# Fitting a nanobody to a helix and its neighbouring loops on thioredoxin

How do you cover a partly greasy surface without burying its polar groups unpaired? This site, on a thioredoxin from Gammaproteobacteria, mixes aliphatic side chains with charged residues and backbone groups that need either water or a hydrogen-bond partner. The binder is a 113-residue nanobody. All structures and binding effects here are computed estimates that experiments would have to confirm.

Target sequence: MSSMTVRVELFHAPNCPRCERARILMRELAAGFGDRLDYRERDVVAALEDAARLGILATPTIVIDGRLAFTGLPAKDSLQTALQTAVEAEDRAEP

Starting nanobody: DVQLQASGGGSVQAGGSLRLSCVASQNIFSLAGMGWYRQVPGSQRERVALIVFELISYAGSVEGRFTISRDNAKNSIYLQMNNLKPEDSAVYYCRAYARGSYWGQGTQVTVSS

In silico complex, binder last:
């Protein structure tokens, strides 16, 4: 079985209430996409070189397929739309 | 590119203090983070202190003795090193994280017994 998976990363920090809300939101939304999303949470201090390479300047930040999608806590509808668009783009990228 | 200039190293007796400075060539608000590392011959560079956005993190061996701070108007970070011990002797480097990782020239800190 061959499938394309959208990689979604949430960069977060300790003691960050907006990061916690973003984590809850992402977990809720990611459940609706199943195996179509590879969702990971990344501690910004532990992954600082990657965060810097991506141009991340604040937490939370959501990265979709290696591109910055949201800085700060996004609206649910905006995040849902971005995830759906990314999943649909991967469905069109056929071998 | 980010250019970094570190200074303030020297020799001091155990229990003494030193303050290191690092000046960045660009606005440090535009950087993901800055920090201090140290290295003794034959070892890897070790993270000592780090500022990332509003977060500050220290190596356990220096917590309570060292304080990292920044002055955005001077594009500078500092490392105040108090109650220095011989094991703190090393070359100290500042590092900046932007779209790449940049290192300053090292500054030698020597703490005698």
């Amino acid at each position: 079985m061959s499938s394309m998976t959208v990689r979604v990363e949430l960069f977060h920090a300790p003691n960050c209430p907006r990061c916690e809300r973003a984590r809850i939101l992402m977990r809720e939304l990611a459940a609706g996409f199943g195996d179509r999303l590879d969702y990971r949470e990344r501690d910004v201090v532990a992954a600082l070189e990657d965060a810097a390479r991506l141009g991340i300047l604040a937490t939370p930040t959501i990265v979709i397929d290696g591109r910055l999608a949201f800085t700060g806590l996004p609206a649910k509808d905006s995040l849902q739309t971005a995830l759906q668009t990314a999943v649909e783009a991967e469905d069109r990228a056929e071998p | 590119d980010v250019q970094l200039q570190a200074s303030g190293g020297g020799s001091v007796q155990a229990g003494g203090s030193l303050r290191l400075s690092c000046v960045a060539s660009q606005n440090i608000f535009s950087l993901a983070g800055m920090g201090w590392y140290r290295q003794v011959p034959g070892s890897q560079r070790e993270r000592v202190a780090l500022i990332v956005f509003e977060l500050i993190s220290y190596a356990g061996s220096v917590e309570g003795r060292f304080t990292i701070s920044r002055d955005n108007a001077k594009n500078s970070i500092y490392l105040q090193m108090n109650n220095l011990k011989p094991e703190d002797s090393a070359v100290y480097y500042c590092r900046a994280y932007a779209r790449g990782s940049y290192w300053g020239q090292g500054t030698q800190v020597t703490v005698s017994s």

Numbering is sequential along each chain, with no antibody scheme. The target presents a helical stretch from Leu48 to Leu54, flanked by loops carrying Ala13 to Asn15, Val44, Val45 and Gly55 to Thr59. The nanobody starts with its hydrophobic CDR2 across the loops and Leu48, while CDR1 and CDR3 meet the helix. Every substitution is in the nanobody, and each design is compared with the running best, initially the starting sequence.

## 1. Leu31→Tyr and Arg99→Glu

Engineered into the running best, Leu31→Tyr and Arg99→Glu loosen predicted binding. Originally, Leu31 only grazes the target's Leu57, and Arg99 lies at the edge of target residues Ala52 to Leu54. The variant cannot be placed reliably, so its contacts are unknown. The charge reversal may matter, since a helix's C-terminal end generally suits positive charge better than negative.

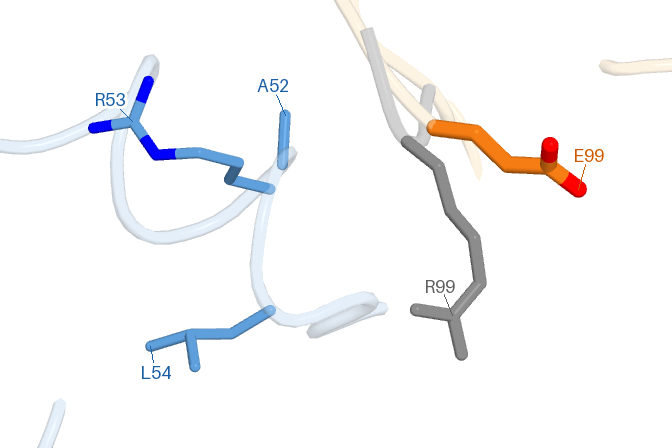
Arg99→Glu overlaid on the earlier pose near Ala52, Arg53 and Leu54, with the old side chain gray, the new one orange and target residues blue. Throughout, dashed lines are the polar contacts of just the one model drawn; a bond that most other predictions lack is treated as absent in the text.

## 2. Leu50→Ile, Tyr97→Arg and Arg99→Ile

Consider Leu50→Ile, Tyr97→Arg and Arg99→Ile, which together tend to worsen computed binding. The binder's Leu50 and Tyr97 both rest against the target's Leu48, with Tyr97 also reaching Glu49. Arginine could in principle pair with that glutamate, but no dependable arrangement emerges. Disturbing both partners of Leu48 is a plausible cost.

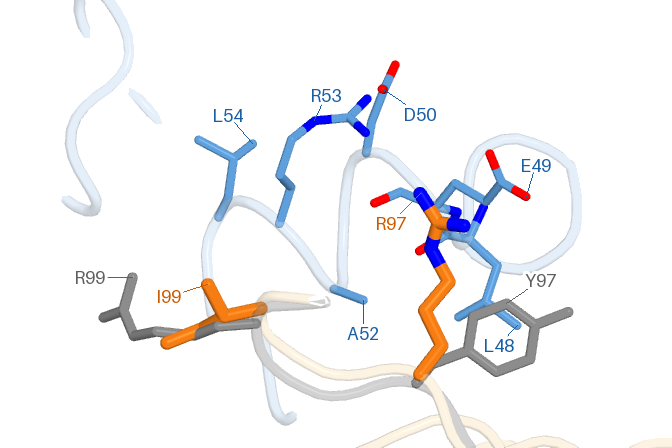
Tyr97→Arg and Arg99→Ile overlaid on the earlier pose near target Leu48, Glu49, Ala52 and Arg53.

## 3. Leu55→Arg and Tyr97→His

Our calculations indicate that Leu55→Arg with Tyr97→His disfavors complex formation. The binder's Leu55 sits against target Ala13 and Val45, which offer nothing to balance a charge, and histidine is a smaller, more polar cover for the target's Leu48. Either could explain the loss, though the new pose is too uncertain to tell.

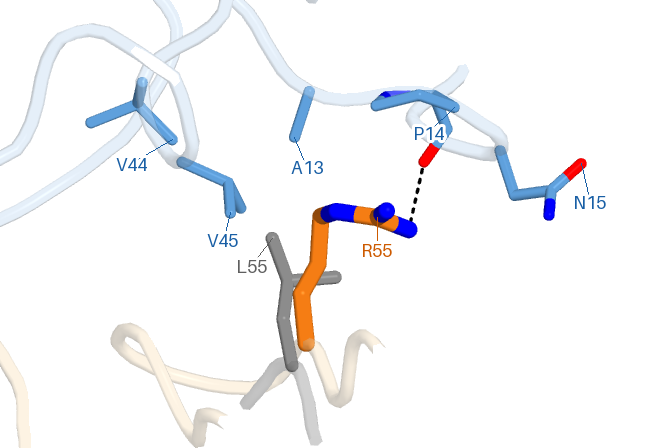
Leu55→Arg beside target Ala13, Pro14, Val44 and Val45.

## 4. Val52→Lys and Ala98→Ile

If the binder takes on Val52→Lys and Ala98→Ile, its engagement with the target will likely be impaired. Val52 nestles against target Val44 and Leu48, where a lysine would probably have to shed water without gaining a partner. Ala98 only brushes the target helix. With no trustworthy pose, neither substitution can be singled out.

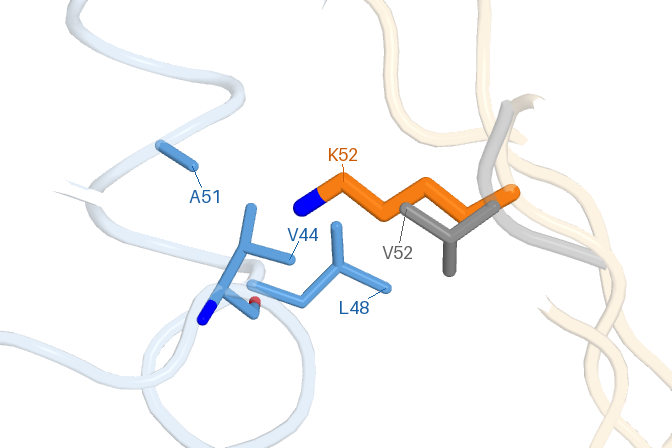
Val52→Lys overlaid on the earlier pose near target Val44, Leu48 and Ala51.

## 5. Ser30→Asp, Leu55→Arg and Ala98→Pro

Introduced together, Ser30→Asp, Leu55→Arg and Ala98→Pro weaken predicted binding. Ser30 and Ala98 are peripheral, and the complex is again poorly defined. The repeat of arginine at 55 strengthens the suspicion that charge suits the target's Ala13 and Val45 badly, although proline could also distort CDR3.

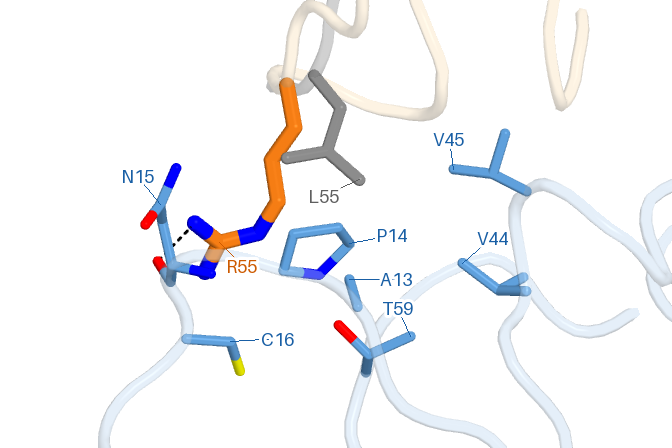
Leu55→Arg near target Ala13, Asn15, Val45 and Thr59.

## 6. Arg95→Ser and Tyr97→Lys

Take Arg95→Ser with Tyr97→Lys, a pair that tends to worsen modelled binding. The binder's Arg95 forms a salt bridge with target Glu49, which serine cannot reproduce. Lysine puts a positive charge nearby but removes the ring covering the target's Leu48. No convincing pose results, so relocating the charge apparently does not compensate.

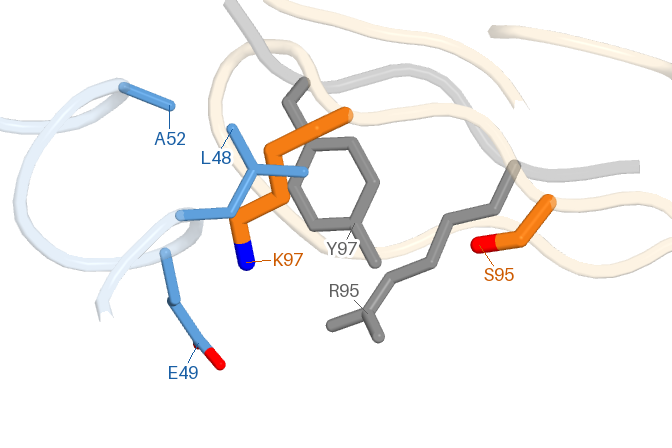
Arg95→Ser and Tyr97→Lys beside target Leu48, Glu49 and Ala52.

## 7. Val52→Ile, Leu55→Ile and Arg99→Thr

The calculations indicate that Val52→Ile, Leu55→Ile and Arg99→Thr disfavor the complex. Both isoleucines preserve the hydrophobic character facing target Ala13, Val44, Val45 and Leu48, yet the binder finds no reliable placement. Shape may matter as much as greasiness here, or losing Arg99 may be responsible.

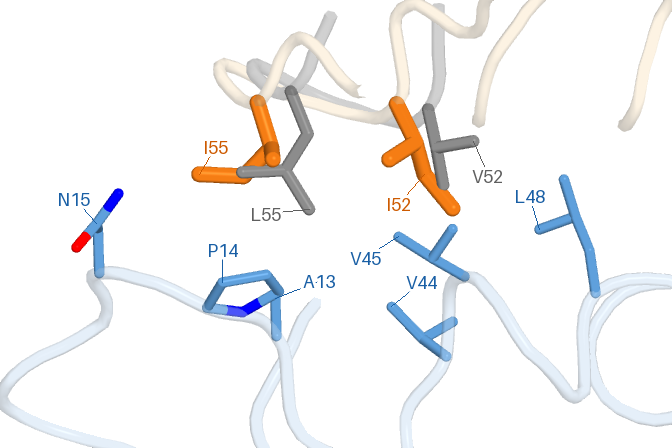
Val52→Ile and Leu55→Ile near target Ala13, Val44, Val45 and Leu48.

## 8. Phe53→Met and Leu55→Tyr

With Phe53→Met and Leu55→Tyr, the binder's engagement will likely be enhanced. Phe53 spans target Val44 and Ile56 to Thr59, whereas the flexible methionine keeps only Val44, Leu57 and Ala58. Tyr55 retains the leucine's contacts with target Ala13 and Val45 and extends to Val44 and Leu48, suggesting that a broad ring suits this nonpolar patch.

Elsewhere, framework residues Tyr37 and Arg47 gain a hydrogen bond and a salt bridge, respectively, to target Glu49. The binder's Ala32 meets target Gly55, while Tyr97 leaves Leu48. The credit belongs to the pair, and this design becomes the running best.

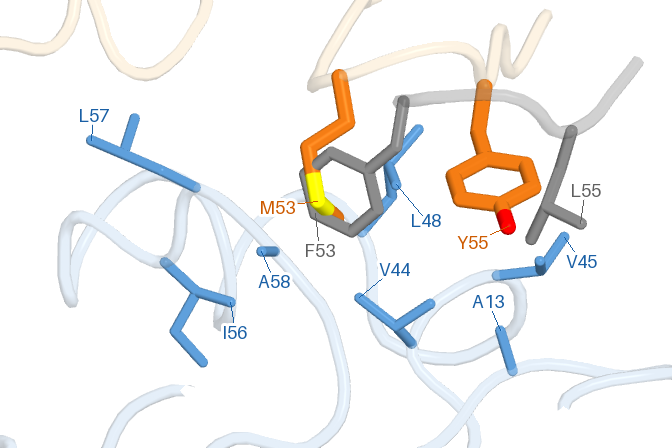
Phe53→Met and Leu55→Tyr among target Ala13, Val44, Val45, Leu48, Leu57 and Ala58.

## 9. Ala32→Val, Leu50→Val and Tyr97→Gly

Built into the running best, Ala32→Val, Leu50→Val and Tyr97→Gly sharply loosen predicted binding. Beforehand, Leu50 covers target Leu48 and Glu49, and Tyr97 covers Ala52 and Arg53. Shrinking both probably strips away much of the grip on the helix, while valine at 32 may crowd target Gly55. The resulting pose is unresolved.

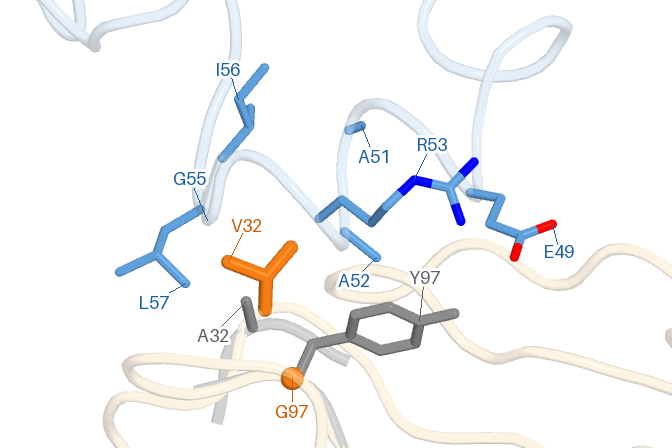
Ala32→Val and Tyr97→Gly overlaid on the earlier pose near target Ala52, Arg53 and Gly55.

## 10. Leu31→Val, Ala32→Gln and Tyr97→Val

Consider Leu31→Val, Ala32→Gln and Tyr97→Val, which tend to worsen computed binding. The nanobody shifts: Gln32 touches target Ala52 and hydrogen-bonds to the Ile56 backbone, Val97 meets Leu48, and Val31 makes no lasting contact. The binder's Val52 and Met53 gain hydrophobic contacts, but Leu50 leaves target Leu48, and both framework links to Glu49 disappear. The gains apparently do not repay those losses.

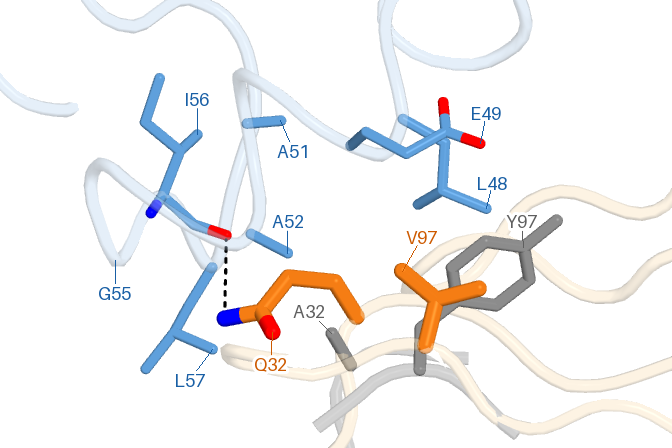
Ala32→Gln and Tyr97→Val near target Leu48, Ala52 and Ile56, with the old binder overlaid on the new pose.

## 11. Ala32→Ser and Met34→Ile

Our calculations indicate that Ala32→Ser with Met34→Ile favors complex formation. Serine keeps the contact with target Gly55, settles against Ala52 and hydrogen-bonds to its backbone, although the binder's Met53 loses Val44. A small hydroxyl plausibly suits the exposed backbone at this helix end. Residue 34 has no persistent target contact in either form, so any contribution would be indirect. Both substitutions enter the running best.

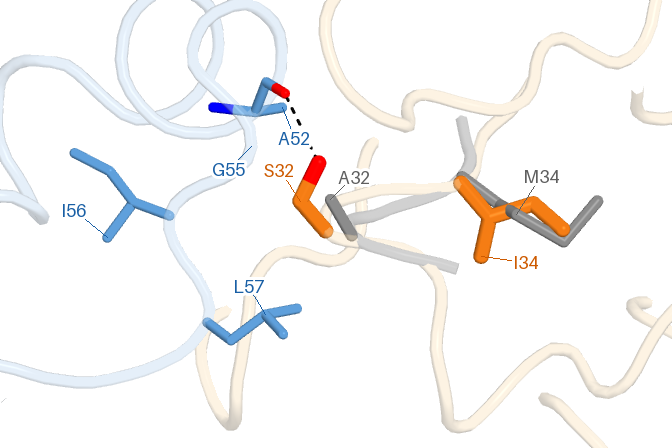
Ala32→Ser and Met34→Ile with target Ala52, Gly55 and Ile56.

## 12. Ser32→Ala and Arg99→Lys

If the binder takes on Ser32→Ala and Arg99→Lys, its engagement will likely be preserved. Alanine loses the hydrogen bond but still fits against target Ala52 and Gly55. Lys99 gives up the arginine's faint contacts, and Tyr97 loses target Glu49. The serine's hydrogen bond therefore looks dispensable, and Ile34 may have contributed to the previous gain. The running best keeps Ser32 and Arg99.

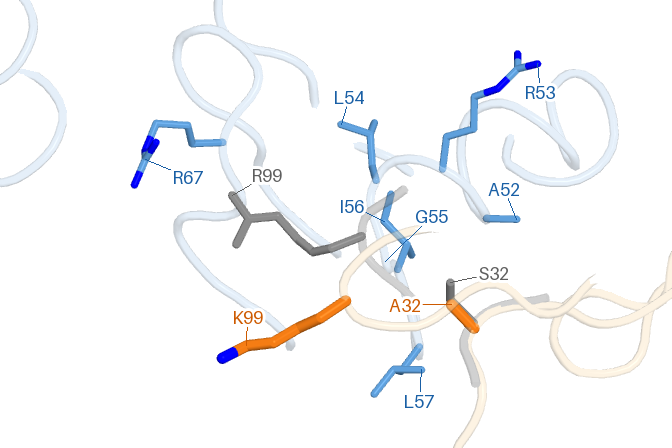
Ser32→Ala and Arg99→Lys near target Ala52, Arg53 and Gly55.

## 13. Ser30→Phe and Gly33→Gln

Placed in the running best, Ser30→Phe and Gly33→Gln greatly weaken predicted binding, leaving no credible pose. The original residues only skim target Leu57 and Ala52, respectively, so lost contacts explain little. Glycine may be needed at 33 because there is little room for a side chain, or because it permits the local backbone shape.

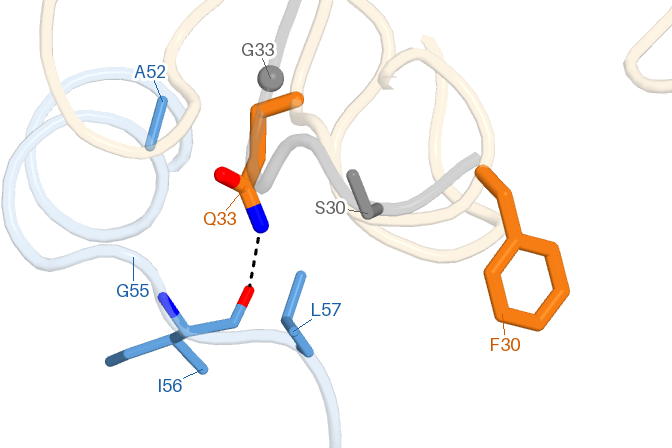
Ser30→Phe and Gly33→Gln near target Ala52, Gly55 and Leu57.

## 14. Ser32→His, Val52→Ile and Arg99→Gln

Take Ser32→His, Val52→Ile and Arg99→Gln, which tend to worsen modelled binding severely. A rigid ring may not fit where Ser32 tucks against target Ala52 and Gly55. The isoleucine at 52, replacing a valine against target Leu48, also appeared in design 7 and remains a suspect. The pose is too uncertain to separate these effects.

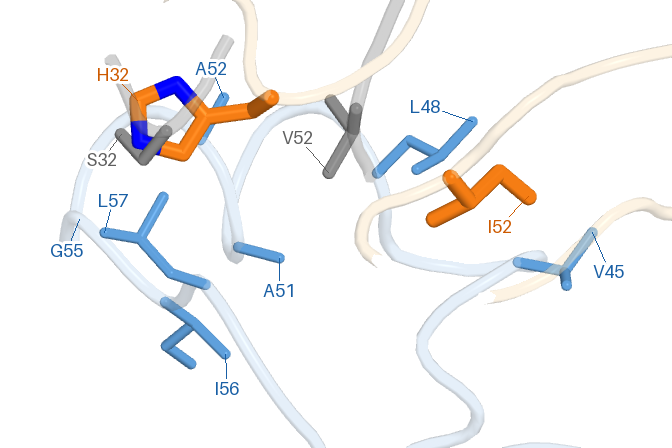
Ser32→His and Val52→Ile near target Leu48, Ala52 and Gly55.

## 15. Leu31→Trp, Leu50→Tyr and Gly100→Gln

The calculations indicate that Leu31→Trp, Leu50→Tyr and Gly100→Gln strongly disfavor the complex. All three add bulk, and no reliable placement is found. Leu31 and Gly100 are marginal to the interface, but Leu50 already lies against target Leu48 and Glu49, so a tyrosine there could push the helix away.

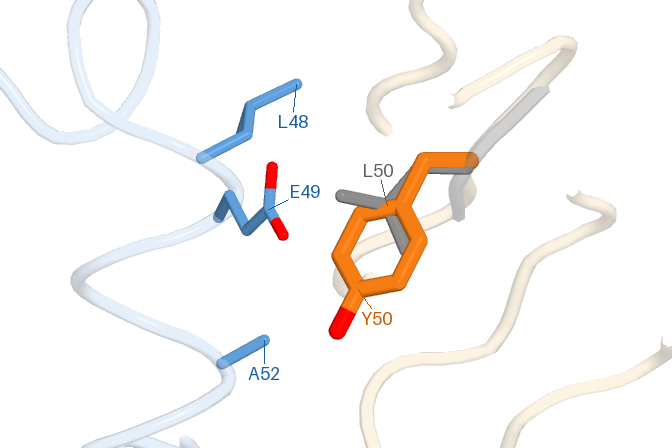
Leu50→Tyr overlaid on the earlier pose near target Leu48, Glu49 and Ala52.

## 16. Gly33→Leu and Leu50→Thr

Given Gly33→Leu and Leu50→Thr, the binder's engagement will likely be badly impaired. Threonine is shorter and more polar than the leucine covering target Leu48, while position 33 again acquires a side chain near target Ala52. No pose is dependable, but the result fits a preference for both original residues.

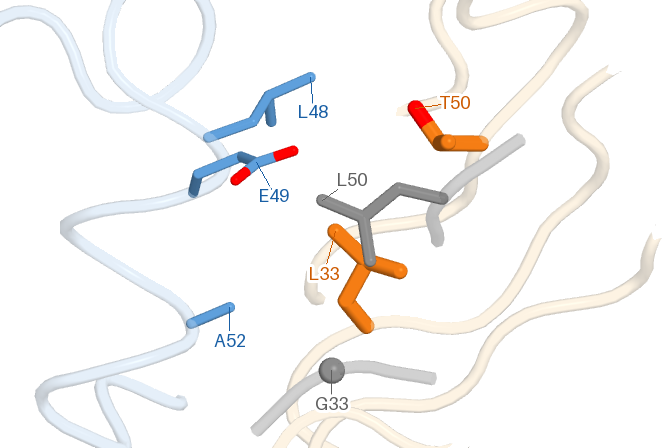
Gly33→Leu and Leu50→Thr beside target Leu48, Glu49 and Ala52.

## 17. Phe29→Glu, Ser30→Arg and Ser57→Trp

Engineered into the running best, Phe29→Glu, Ser30→Arg and Ser57→Trp tighten predicted binding. Residue 29 stays off the target, and residue 30 still only grazes Leu57. Where Ser57 scarcely reached target Leu48, tryptophan lies against Val45, plausibly extending the hydrophobic cover, though its effect is not isolated.

The binder's Arg47 gains a hydrogen bond to the target's Val45 backbone, and Val52 regains Val44. Ser32 moves its hydrogen bond from target Ala52 to the Ile56 backbone and leaves Gly55, while Tyr37 releases Glu49. All three substitutions are carried forward.

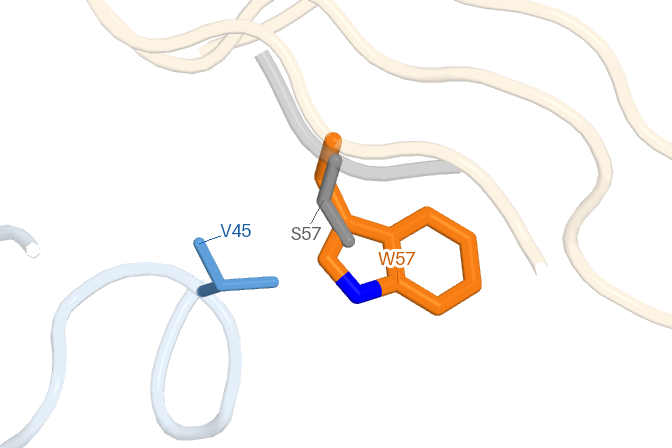
Ser57→Trp beside target Val45, with the old binder overlaid on the new pose.

## 18. Arg30→Gly, Tyr55→Lys and Tyr97→Phe

Consider Arg30→Gly, Tyr55→Lys and Tyr97→Phe, which tend to worsen computed binding. Phe97 keeps the tyrosine's contacts with target Leu48, Glu49 and Ala52, and position 30 remains peripheral. Tyr55, however, rests on target Pro14 and Val45, whereas lysine merely skims Ala13 to Asn15. The binder's Arg47 also loses its bond to Val45. Position 55 is the likeliest cause, consistent with the arginine designs.

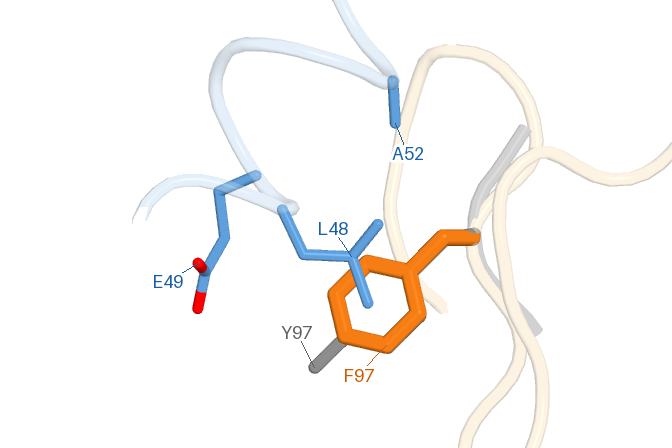
Tyr97→Phe beside target Leu48, Glu49 and Ala52.

## What this target wants from a binder

Design 17 is the overall best, with a confidently modelled interface and far better predicted binding than the start. It carries Phe29→Glu, Ser30→Arg, Ala32→Ser, Met34→Ile, Phe53→Met, Leu55→Tyr and Ser57→Trp.

Final sequence: DVQLQASGGGSVQAGGSLRLSCVASQNIERLSGIGWYRQVPGSQRERVALIVMEYIWYAGSVEGRFTISRDNAKNSIYLQMNNLKPEDSAVYYCRAYARGSYWGQGTQVTVSS

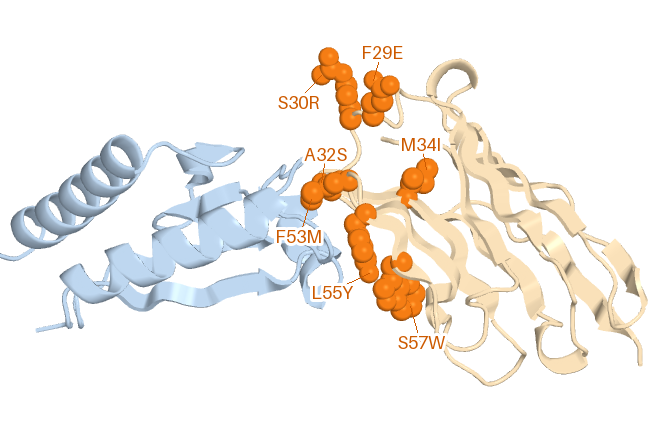
The final complex, with the target pale blue, the binder pale orange and side chains that differ from the start as orange spheres.

The predictions favor a hydrophobic CDR2. Val52 meets target Val44, Val45 and Leu48, Met53 covers Val44 and Ile56 to Ala58, and the rings of Tyr55 and Trp57 gather around Val45, with Tyr55 also reaching Pro14. Along the helix, they favor an aromatic residue at binder position 97 over target Leu48, Glu49 and Ala52, with Arg95 pairing with Glu49.

The modelled hydrogen bonds go to the target's backbone: binder Ser32 to Ile56, Arg47 to Val45 and Arg99 to Arg53. Alanine at 32 and lysine at 99 appear tolerated together, so small size and positive charge, respectively, may matter more than those particular bonds.

The predictions argue against positive charge at binder positions 52, 55 and 97, bulk at 32, and replacing Gly33 or Leu50. Every design changes several residues at once, so these preferences are inferences to test individually.